Interviewer: Which surface of the target does this binder cover?

Designer: The target is a bacterial HNH nuclease domain-containing protein. The binder, a 78-residue minibinder, lays two helices across an aromatic loop, a strand and a neighbouring helical patch. All structures and binding outcomes here are computed predictions, not measurements.

Interviewer: The target sequence is: MSDADLKKIATKAKKPHRTTTTVTVITRDQNVVAYVKRRANGRCELCGELAPFEDTKGAPFLECHHVVWLANDGLDSHENAVALCPNCHRKMHVLARKADVETLKKAAS

The starting binder is: SSLARRRRRERRRRILERMDRYYTRRAQRLLQRLREAERREGGAARARRLREALIRLNQAANDEFNDFEELFEAEEDQ

A model of the two together, with the target as the first chain:
């Protein structure tokens, strides 16, 4: 799948599909995750450093994190997700306010 | 907001900062060992085991942070 095709899928903003069928939700989340990790190109999108190590499949170890609250109404799009190294992922919990998280996201873009 | 809410948020931040320092220090030690193993001839098996240990440490950290956030939300609802 090309980067352009993946970006198109990851750009569509939808509310999470609430269903007993988990396949649809997982597939859409995986497309956003895949695009975000490809966009990051092996670098943490908050600190800018290379992923600190590779996972068991040889891919740069980064985690996809949805910045804005996803509970019932969050958007599942690449504009609301970042790829983070473990250190930065933990620091997101320490940041106390959503505005601080959005400010850091803007500064990293 | 009330003094109680401010003290609760400050306690939350202190606990999270302590947890973050703990996992950061452990990860740094494992990364140092990983870099040493990567520099050695014949170190590939050790490097693989160290990457697996880093992945497990990161998963344990995610689990502990998520568990803490659930407990914090439960206390807020009281």
């Amino acid at each position: 799948m090309s980067d352009a095709d993946l970006k198109k899928i990851a750009t569509k903003a939808k509310k999470p599909h609430r269903t007993t069928t988990t396949v649809t939700v997982i597939t859409r989340d995986q497309n956003v995750v895949a695009y975000v990790k490809r966009r990051a190109n092996g670098r943490c999108e908050l600190c800018g450093e290379l992923a600190p190590f590779e996972d068991t499949k040889g891919a740069p170890f980064l985690e996809c994190h949805h910045v804005v609250w996803l509970a019932n109404d969050g958007l599942d799009s690449h504009e609301n997700a970042v790829a983070l190294c473990p250190n930065c992922h933990r620091k997101m919990h320490v940041l106390a306010r959503k505005a601080d998280v959005e400010t850091l996201k803007k500064a990293a873009s | 907001s009330s003094l109680a809410r401010r003290r609760r948020r400050e306690r939350r931040r202190r606990i999270l900062e302590r947890m973050d320092r703990y996992y950061t220090r452990r990860a740094q030690r494992l990364l140092q060992r990983l870099r040493e193993a990567e520099r050695r001839e014949g170190g590939a098996a050790r490097a693989r085991r160290l990457r697996e240990a880093l992945i497990r440490l990161n998963q344990a950290a995610n689990d502990e942070f998520n568990d803490f956030e659930e407990l914090f939300e439960a206390e807020e609802d009281q």

What happens with binder replacements E17→R and R51→M?

Designer: E17, on the first helix, rests against target V94, and R51, on the second, against target E54. The variant shows a large predicted loss. It has no reliable placement on the target, so contacts cannot tell us which replacement is responsible.

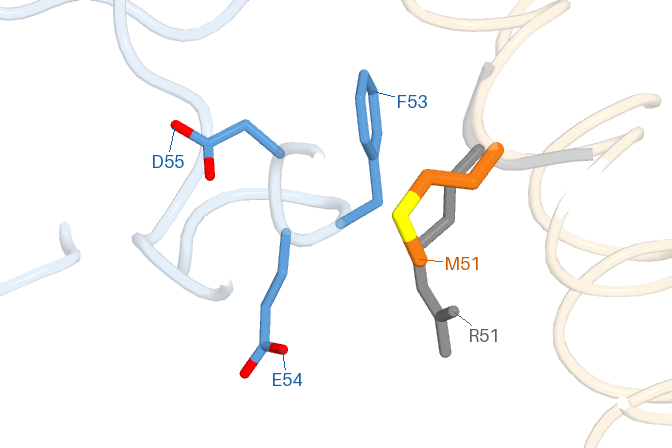
R51→M overlaid on the earlier pose near target F53, E54 and D55, with the old side chain gray, the new one orange and target residues blue. These views use one predicted model apiece and draw its polar contacts as dashes; the text follows the consensus of the predictions, so the two can differ.

Interviewer: What about R51→Q with N62→G?

Designer: R51 meets target E54, while N62 hydrogen-bonds to target E63. This underperforms the starting design heavily in silico, and no convincing binding position emerges. Glycine removes a polar side chain and tends to loosen helices, which may contribute.

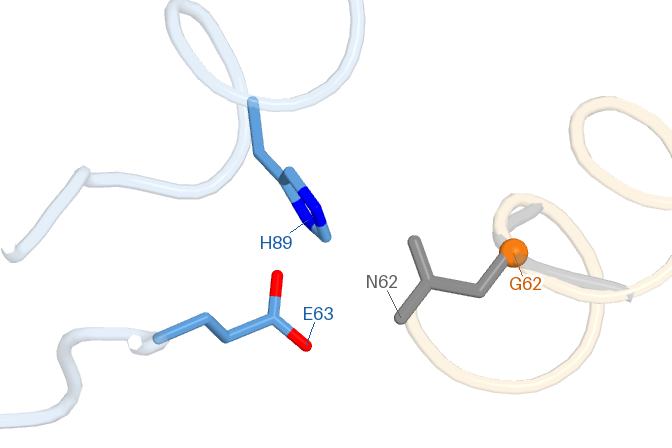
N62→G overlaid on the earlier pose, beside target E63 and H89.

Interviewer: And D67→E with E69→H?

Designer: Both are on the second helix. D67 has no lasting target contact, and E69 only grazes target H93. The result is a predicted gain, and this becomes the baseline. Binder H69 nestles against target W69 and H93 and hydrogen-bonds to the latter's backbone, while binder F65 picks up target V94. Histidine's flat, polar ring probably suits this aromatic spot, though its effect isn't isolated.

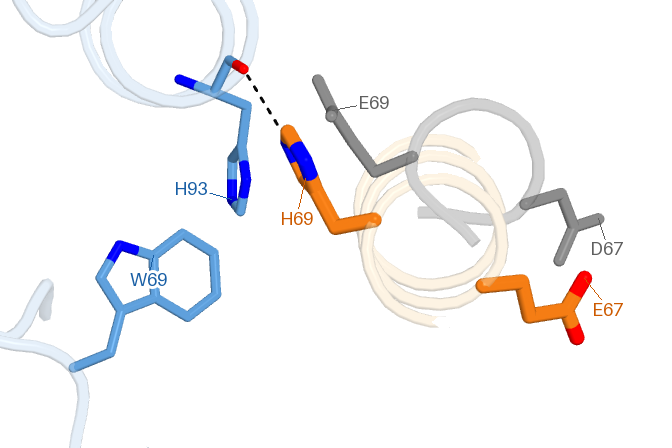
E69→H and D67→E, with target W69 and H93.

Interviewer: How does A27→Y with N62→D fare?

Designer: A27, on the first helix, makes no regular contact, and N62 bonds to target E63. The pair outperforms the baseline in silico and is carried forward. The binder shifts, with Y27 lying against target P86 and D62 hydrogen-bonding to target H89 and H93. Binder L34 reaches target F53 as binder Y23 and L31 loosen their hold. A ring against proline and a carboxylate facing histidines are both plausible contributors.

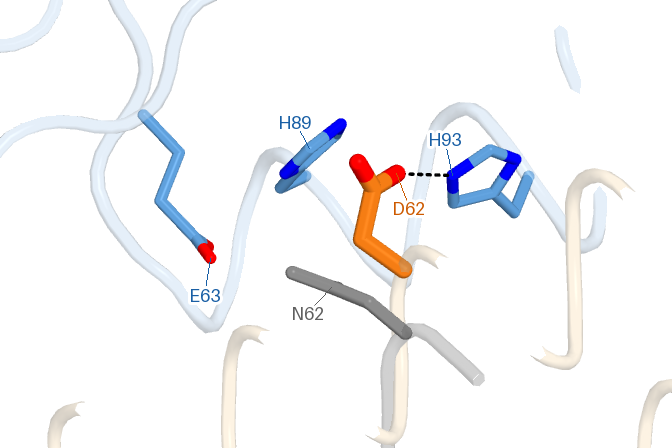
N62→D, with target E63, H89 and H93.

Interviewer: What do A4→E and Q32→R do?

Designer: Neither first-helix residue has a persistent partner on the target. Predicted binding is essentially unchanged, so the baseline stays. The new side chains find no partners either, which probably explains why their charges matter little.

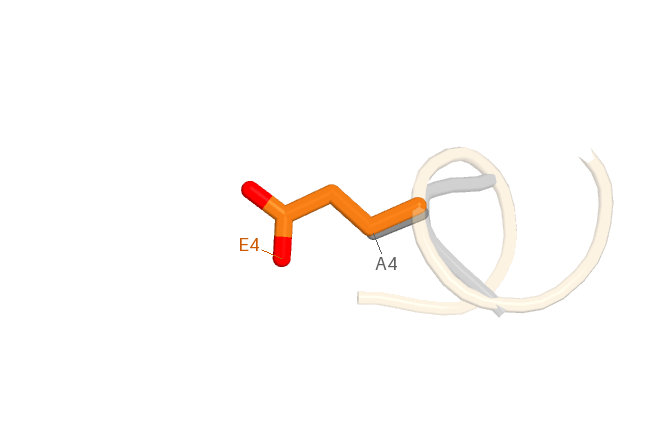
A4→E with the old binder overlaid on the new pose, and no target residue near enough to draw.

Interviewer: How about F68→L and E73→A?

Designer: Toward the end of the second helix, F68 has no stable target contact and E73 brushes target N72. They bring a predicted gain, and both join the baseline. L68 stays off the interface, but binder A73 and E70 now sit against target A71. A smaller side chain may let the helix approach that loop, although L68 could help indirectly.

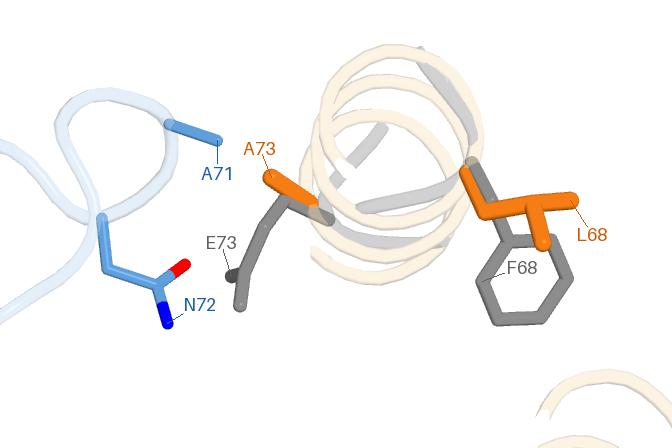
E73→A and F68→L near target A71 and N72, with the old binder overlaid on the new pose.

Interviewer: What comes of E17→K with L54→E?

Designer: E17 now only skims target V94, while L54, on the second helix, leans on target F53. The predicted loss is large, and the variant has no dependable docked arrangement. Putting a charge against phenylalanine is a likely cost, but the charge reversal at binder position 17 could also matter.

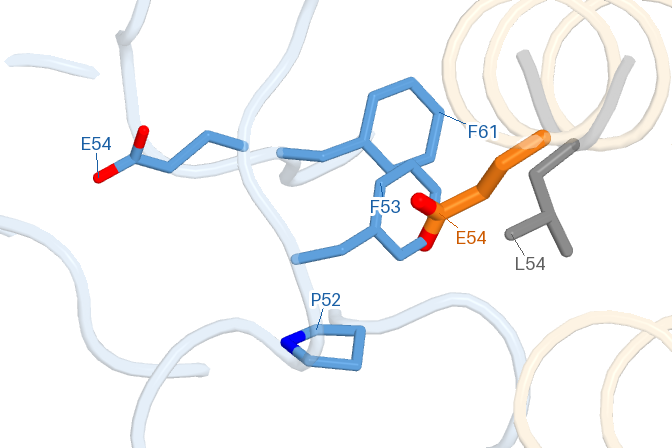
L54→E overlaid on the earlier pose, among target P52, F53, E54 and F61.

Interviewer: And Q28→M with L31→Q?

Designer: Both make glancing contacts from the first helix, Q28 with target N87 and L31 with target P52 and F53. The variant comes out level in silico and isn't kept. M28 has no steady partner, Q31 grazes target P52, and binder R35 loses its hydrogen bond to that proline's backbone. This edge seems fairly tolerant.

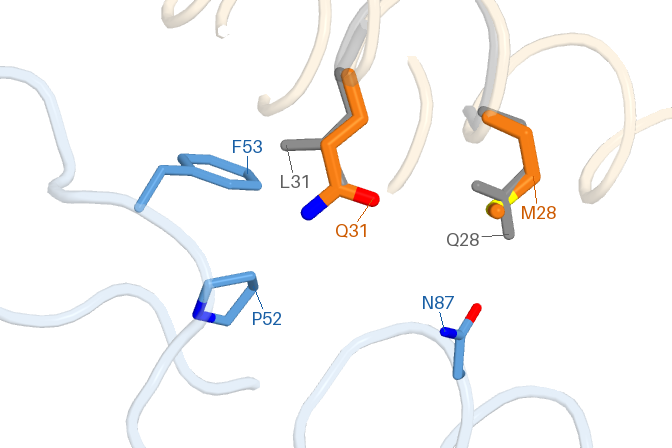
L31→Q and Q28→M, with target P52, F53 and N87.

Interviewer: What if L31→H comes with R51→Y?

Designer: L31 lightly touches target P52 and F53, and R51 target F53 and E54. This variant underperforms by a wide margin in silico, without a trustworthy placement. Two new rings might crowd the loop, but such faint original contacts don't explain the result.

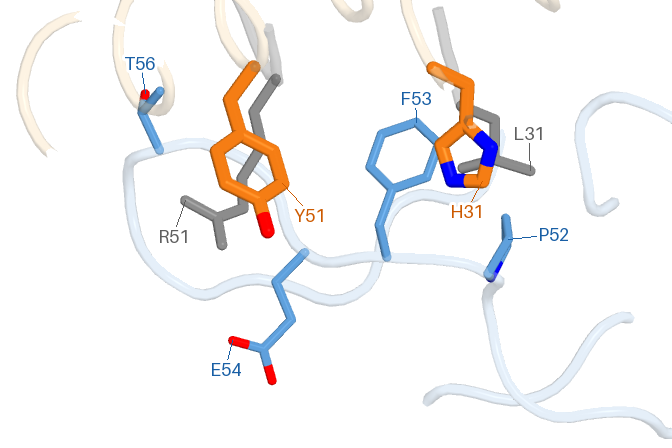
R51→Y and L31→H, with target P52, F53, E54 and T56.

Interviewer: How do I55→A and N58→K compare with the baseline?

Designer: In the middle of the second helix, I55 fits against target D55 and F61, and N58 against target F61 and P86. Replacing them gives a large predicted loss, with no well-defined complex. Alanine presumably gives up hydrophobic coverage, and lysine may be too long for the space.

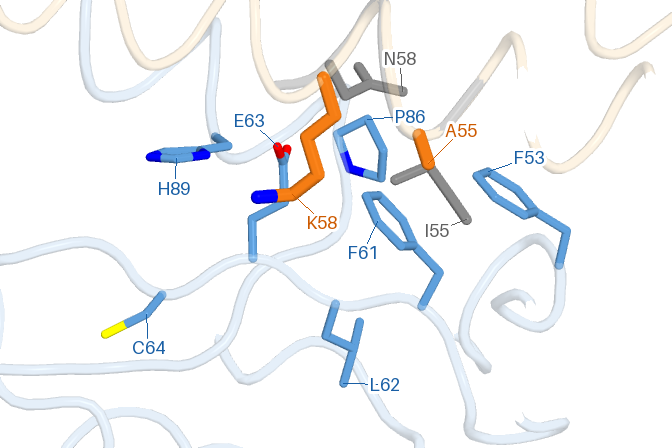
N58→K and I55→A overlaid on the earlier pose, with target residues including F53, F61, E63 and P86.

Interviewer: What about H69→F with E70→A?

Designer: Binder H69 contacts target W69 and H93, hydrogen-bonding to the latter, and E70 rests on target A71. A large predicted loss follows. F69 still meets both rings but cannot make those hydrogen bonds, and A70 merely brushes the target's T24. Binder D62 also loses its bonds to target H89 and H93. Ring packing alone may be insufficient, though the alanine could share the blame.

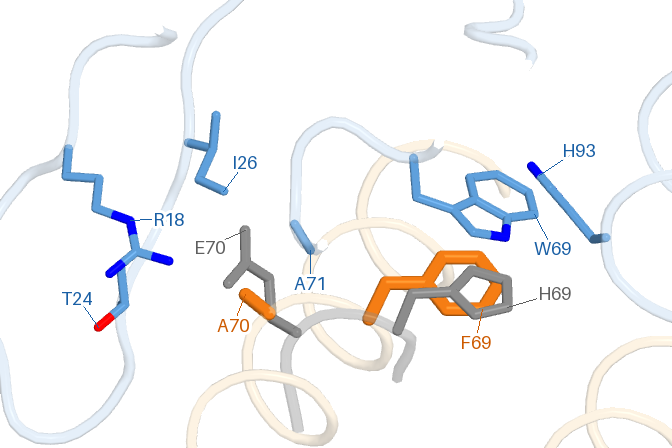
H69→F and E70→A, with target residues including T24, W69, A71 and H93.

Interviewer: And F65→L with E70→F?

Designer: F65 spans target R90, H93 and V94, while E70 meets target A71. There is no appreciable predicted change, and the baseline stands. L65 retains only target H93. F70 spreads over target I26, L70 and A71, while binder A73 loses its contact. The new hydrophobic packing may offset what the smaller leucine gives up.

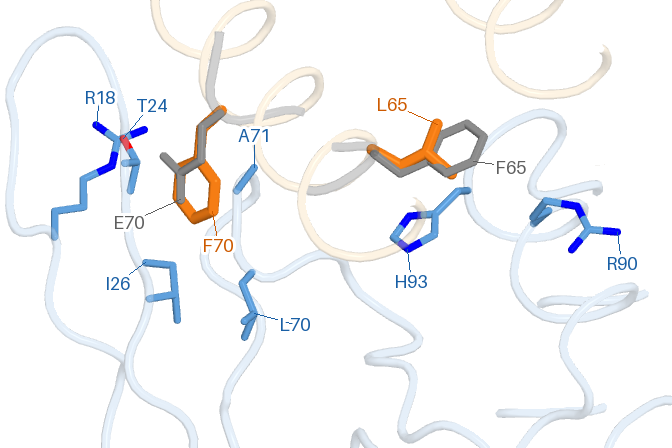
E70→F and F65→L, with target residues including I26, L70, A71, R90 and H93.

Interviewer: What happens with L16→F and Y23→W?

Designer: On the first helix, L16 lies against target V94 and Y23 just reaches target R90. The variant underperforms in silico. F16 and W23 make much the same contacts, so these don't account for the loss; the extra bulk finds no new partner.

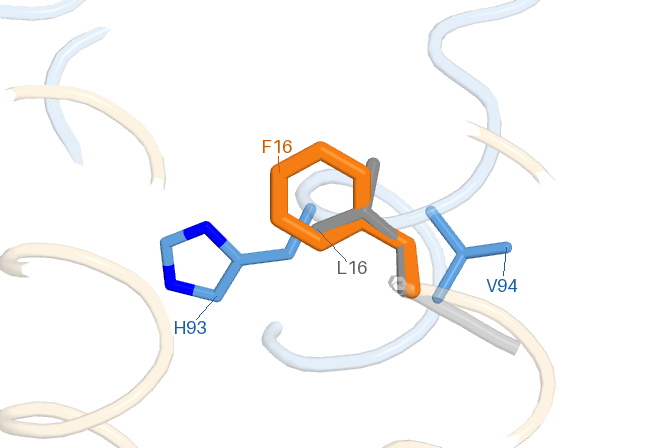
L16→F, with target H93 and V94.

Interviewer: How about L16→M with F65→I?

Designer: Both original residues touch target V94, and F65 also covers target R90 and H93. Here the predicted loss is large. M16 adds target H93, but I65 loses V94. Binder D62 gives up its bond to target H93 and sits near the like-charged target E63, although binder N58 gains a bond to that glutamate. Branched isoleucine may fit less well than a flat ring and disturb its polar neighbours, but methionine could contribute too.

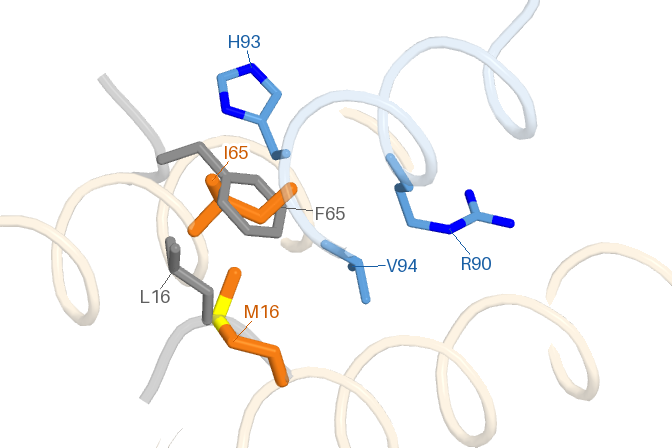
F65→I and L16→M, with target R90, H93 and V94.

Interviewer: What do N58→D and H69→Y give?

Designer: N58 sits against target F61 and P86, and H69 engages target W69 and H93. Together the replacements underperform severely in silico. The binder shifts, and D58 keeps target F61 but lies close to target E63, suggesting charge repulsion. Y69 keeps the backbone bond to target H93 without the ring packing. Binder L16, D62 and F65 lose contacts too, so either replacement may unsettle the wider fit.

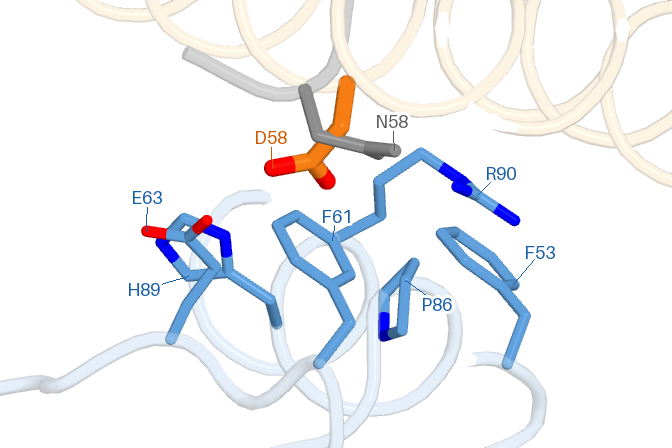
N58→D, with target F53, F61, E63, P86, H89 and R90.

Interviewer: And Y27→T with Q59→E?

Designer: Y27 covers target P86, and Q59, on the second helix, grazes target E63. The outcome is a large predicted loss. T27 only skims target R90, while E59 stays near target E63. Binder Y23 and L31 regain contacts, but L34, D62 and A73 lose some. Uncovering the proline and bringing two acids together are both possible causes.

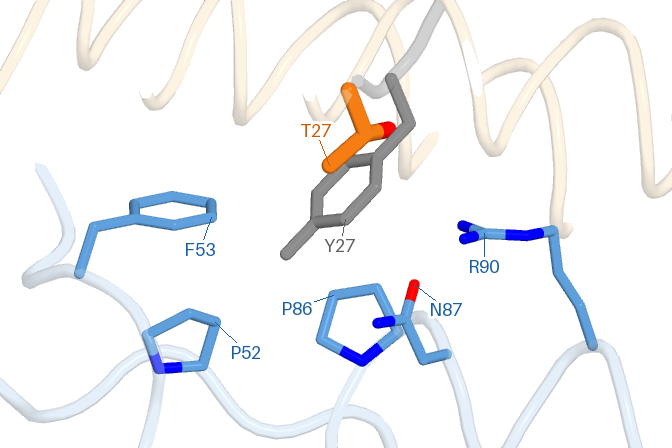
Y27→T, with target P52, F53, P86, N87 and R90.

Interviewer: Which design is best overall?

Designer: The one carrying A27→Y, N62→D, D67→E, F68→L, E69→H and E73→A. It shows a large predicted gain over the start, with a confidently modelled interface.

Its sequence is: SSLARRRRRERRRRILERMDRYYTRRYQRLLQRLREAERREGGAARARRLREALIRLNQAADDEFNELHELFAAEEDQ

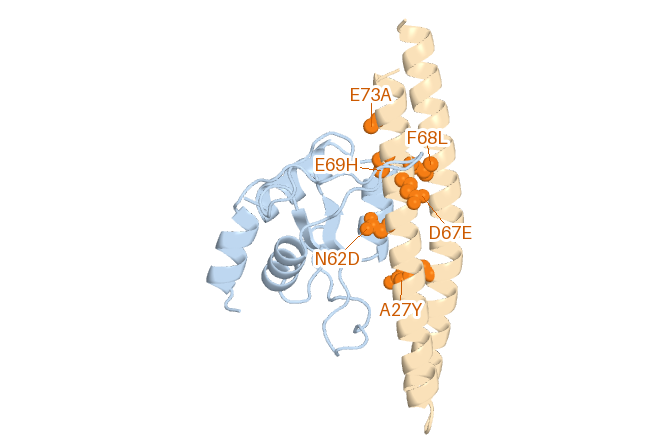
The final complex, with the target pale blue, the binder pale orange and side chains that differ from the start as orange spheres.

Interviewer: So what does this target want from a binder?

Designer: At the target's helical patch, the predictions favor rings combined with hydrogen bonding. Binder Y27 covers target P86, binder F65 spans target R90, H93 and V94, and binder D62 bonds to target H89 and H93. Binder H69 both packs and bonds where target W69 meets H93. From the first helix, D20 forms a salt bridge and T24 a hydrogen bond with target R90, while L16 covers target V94.

At the loop bearing target F53 and F61, they favor hydrophobic side chains at binder positions 34, 54 and 55, with a compact, neutral residue at 58. Near target A71, a small residue at binder position 73 seems to suit.

They disfavor charges at binder positions 54 and 58, glycine at 62, shrinking 27 or 55, isoleucine at 65, and phenylalanine or tyrosine at 69. Every variant altering binder L16, E17 or R51 also underperforms in silico. Because the replacements all come in pairs, each single-position preference remains an inference.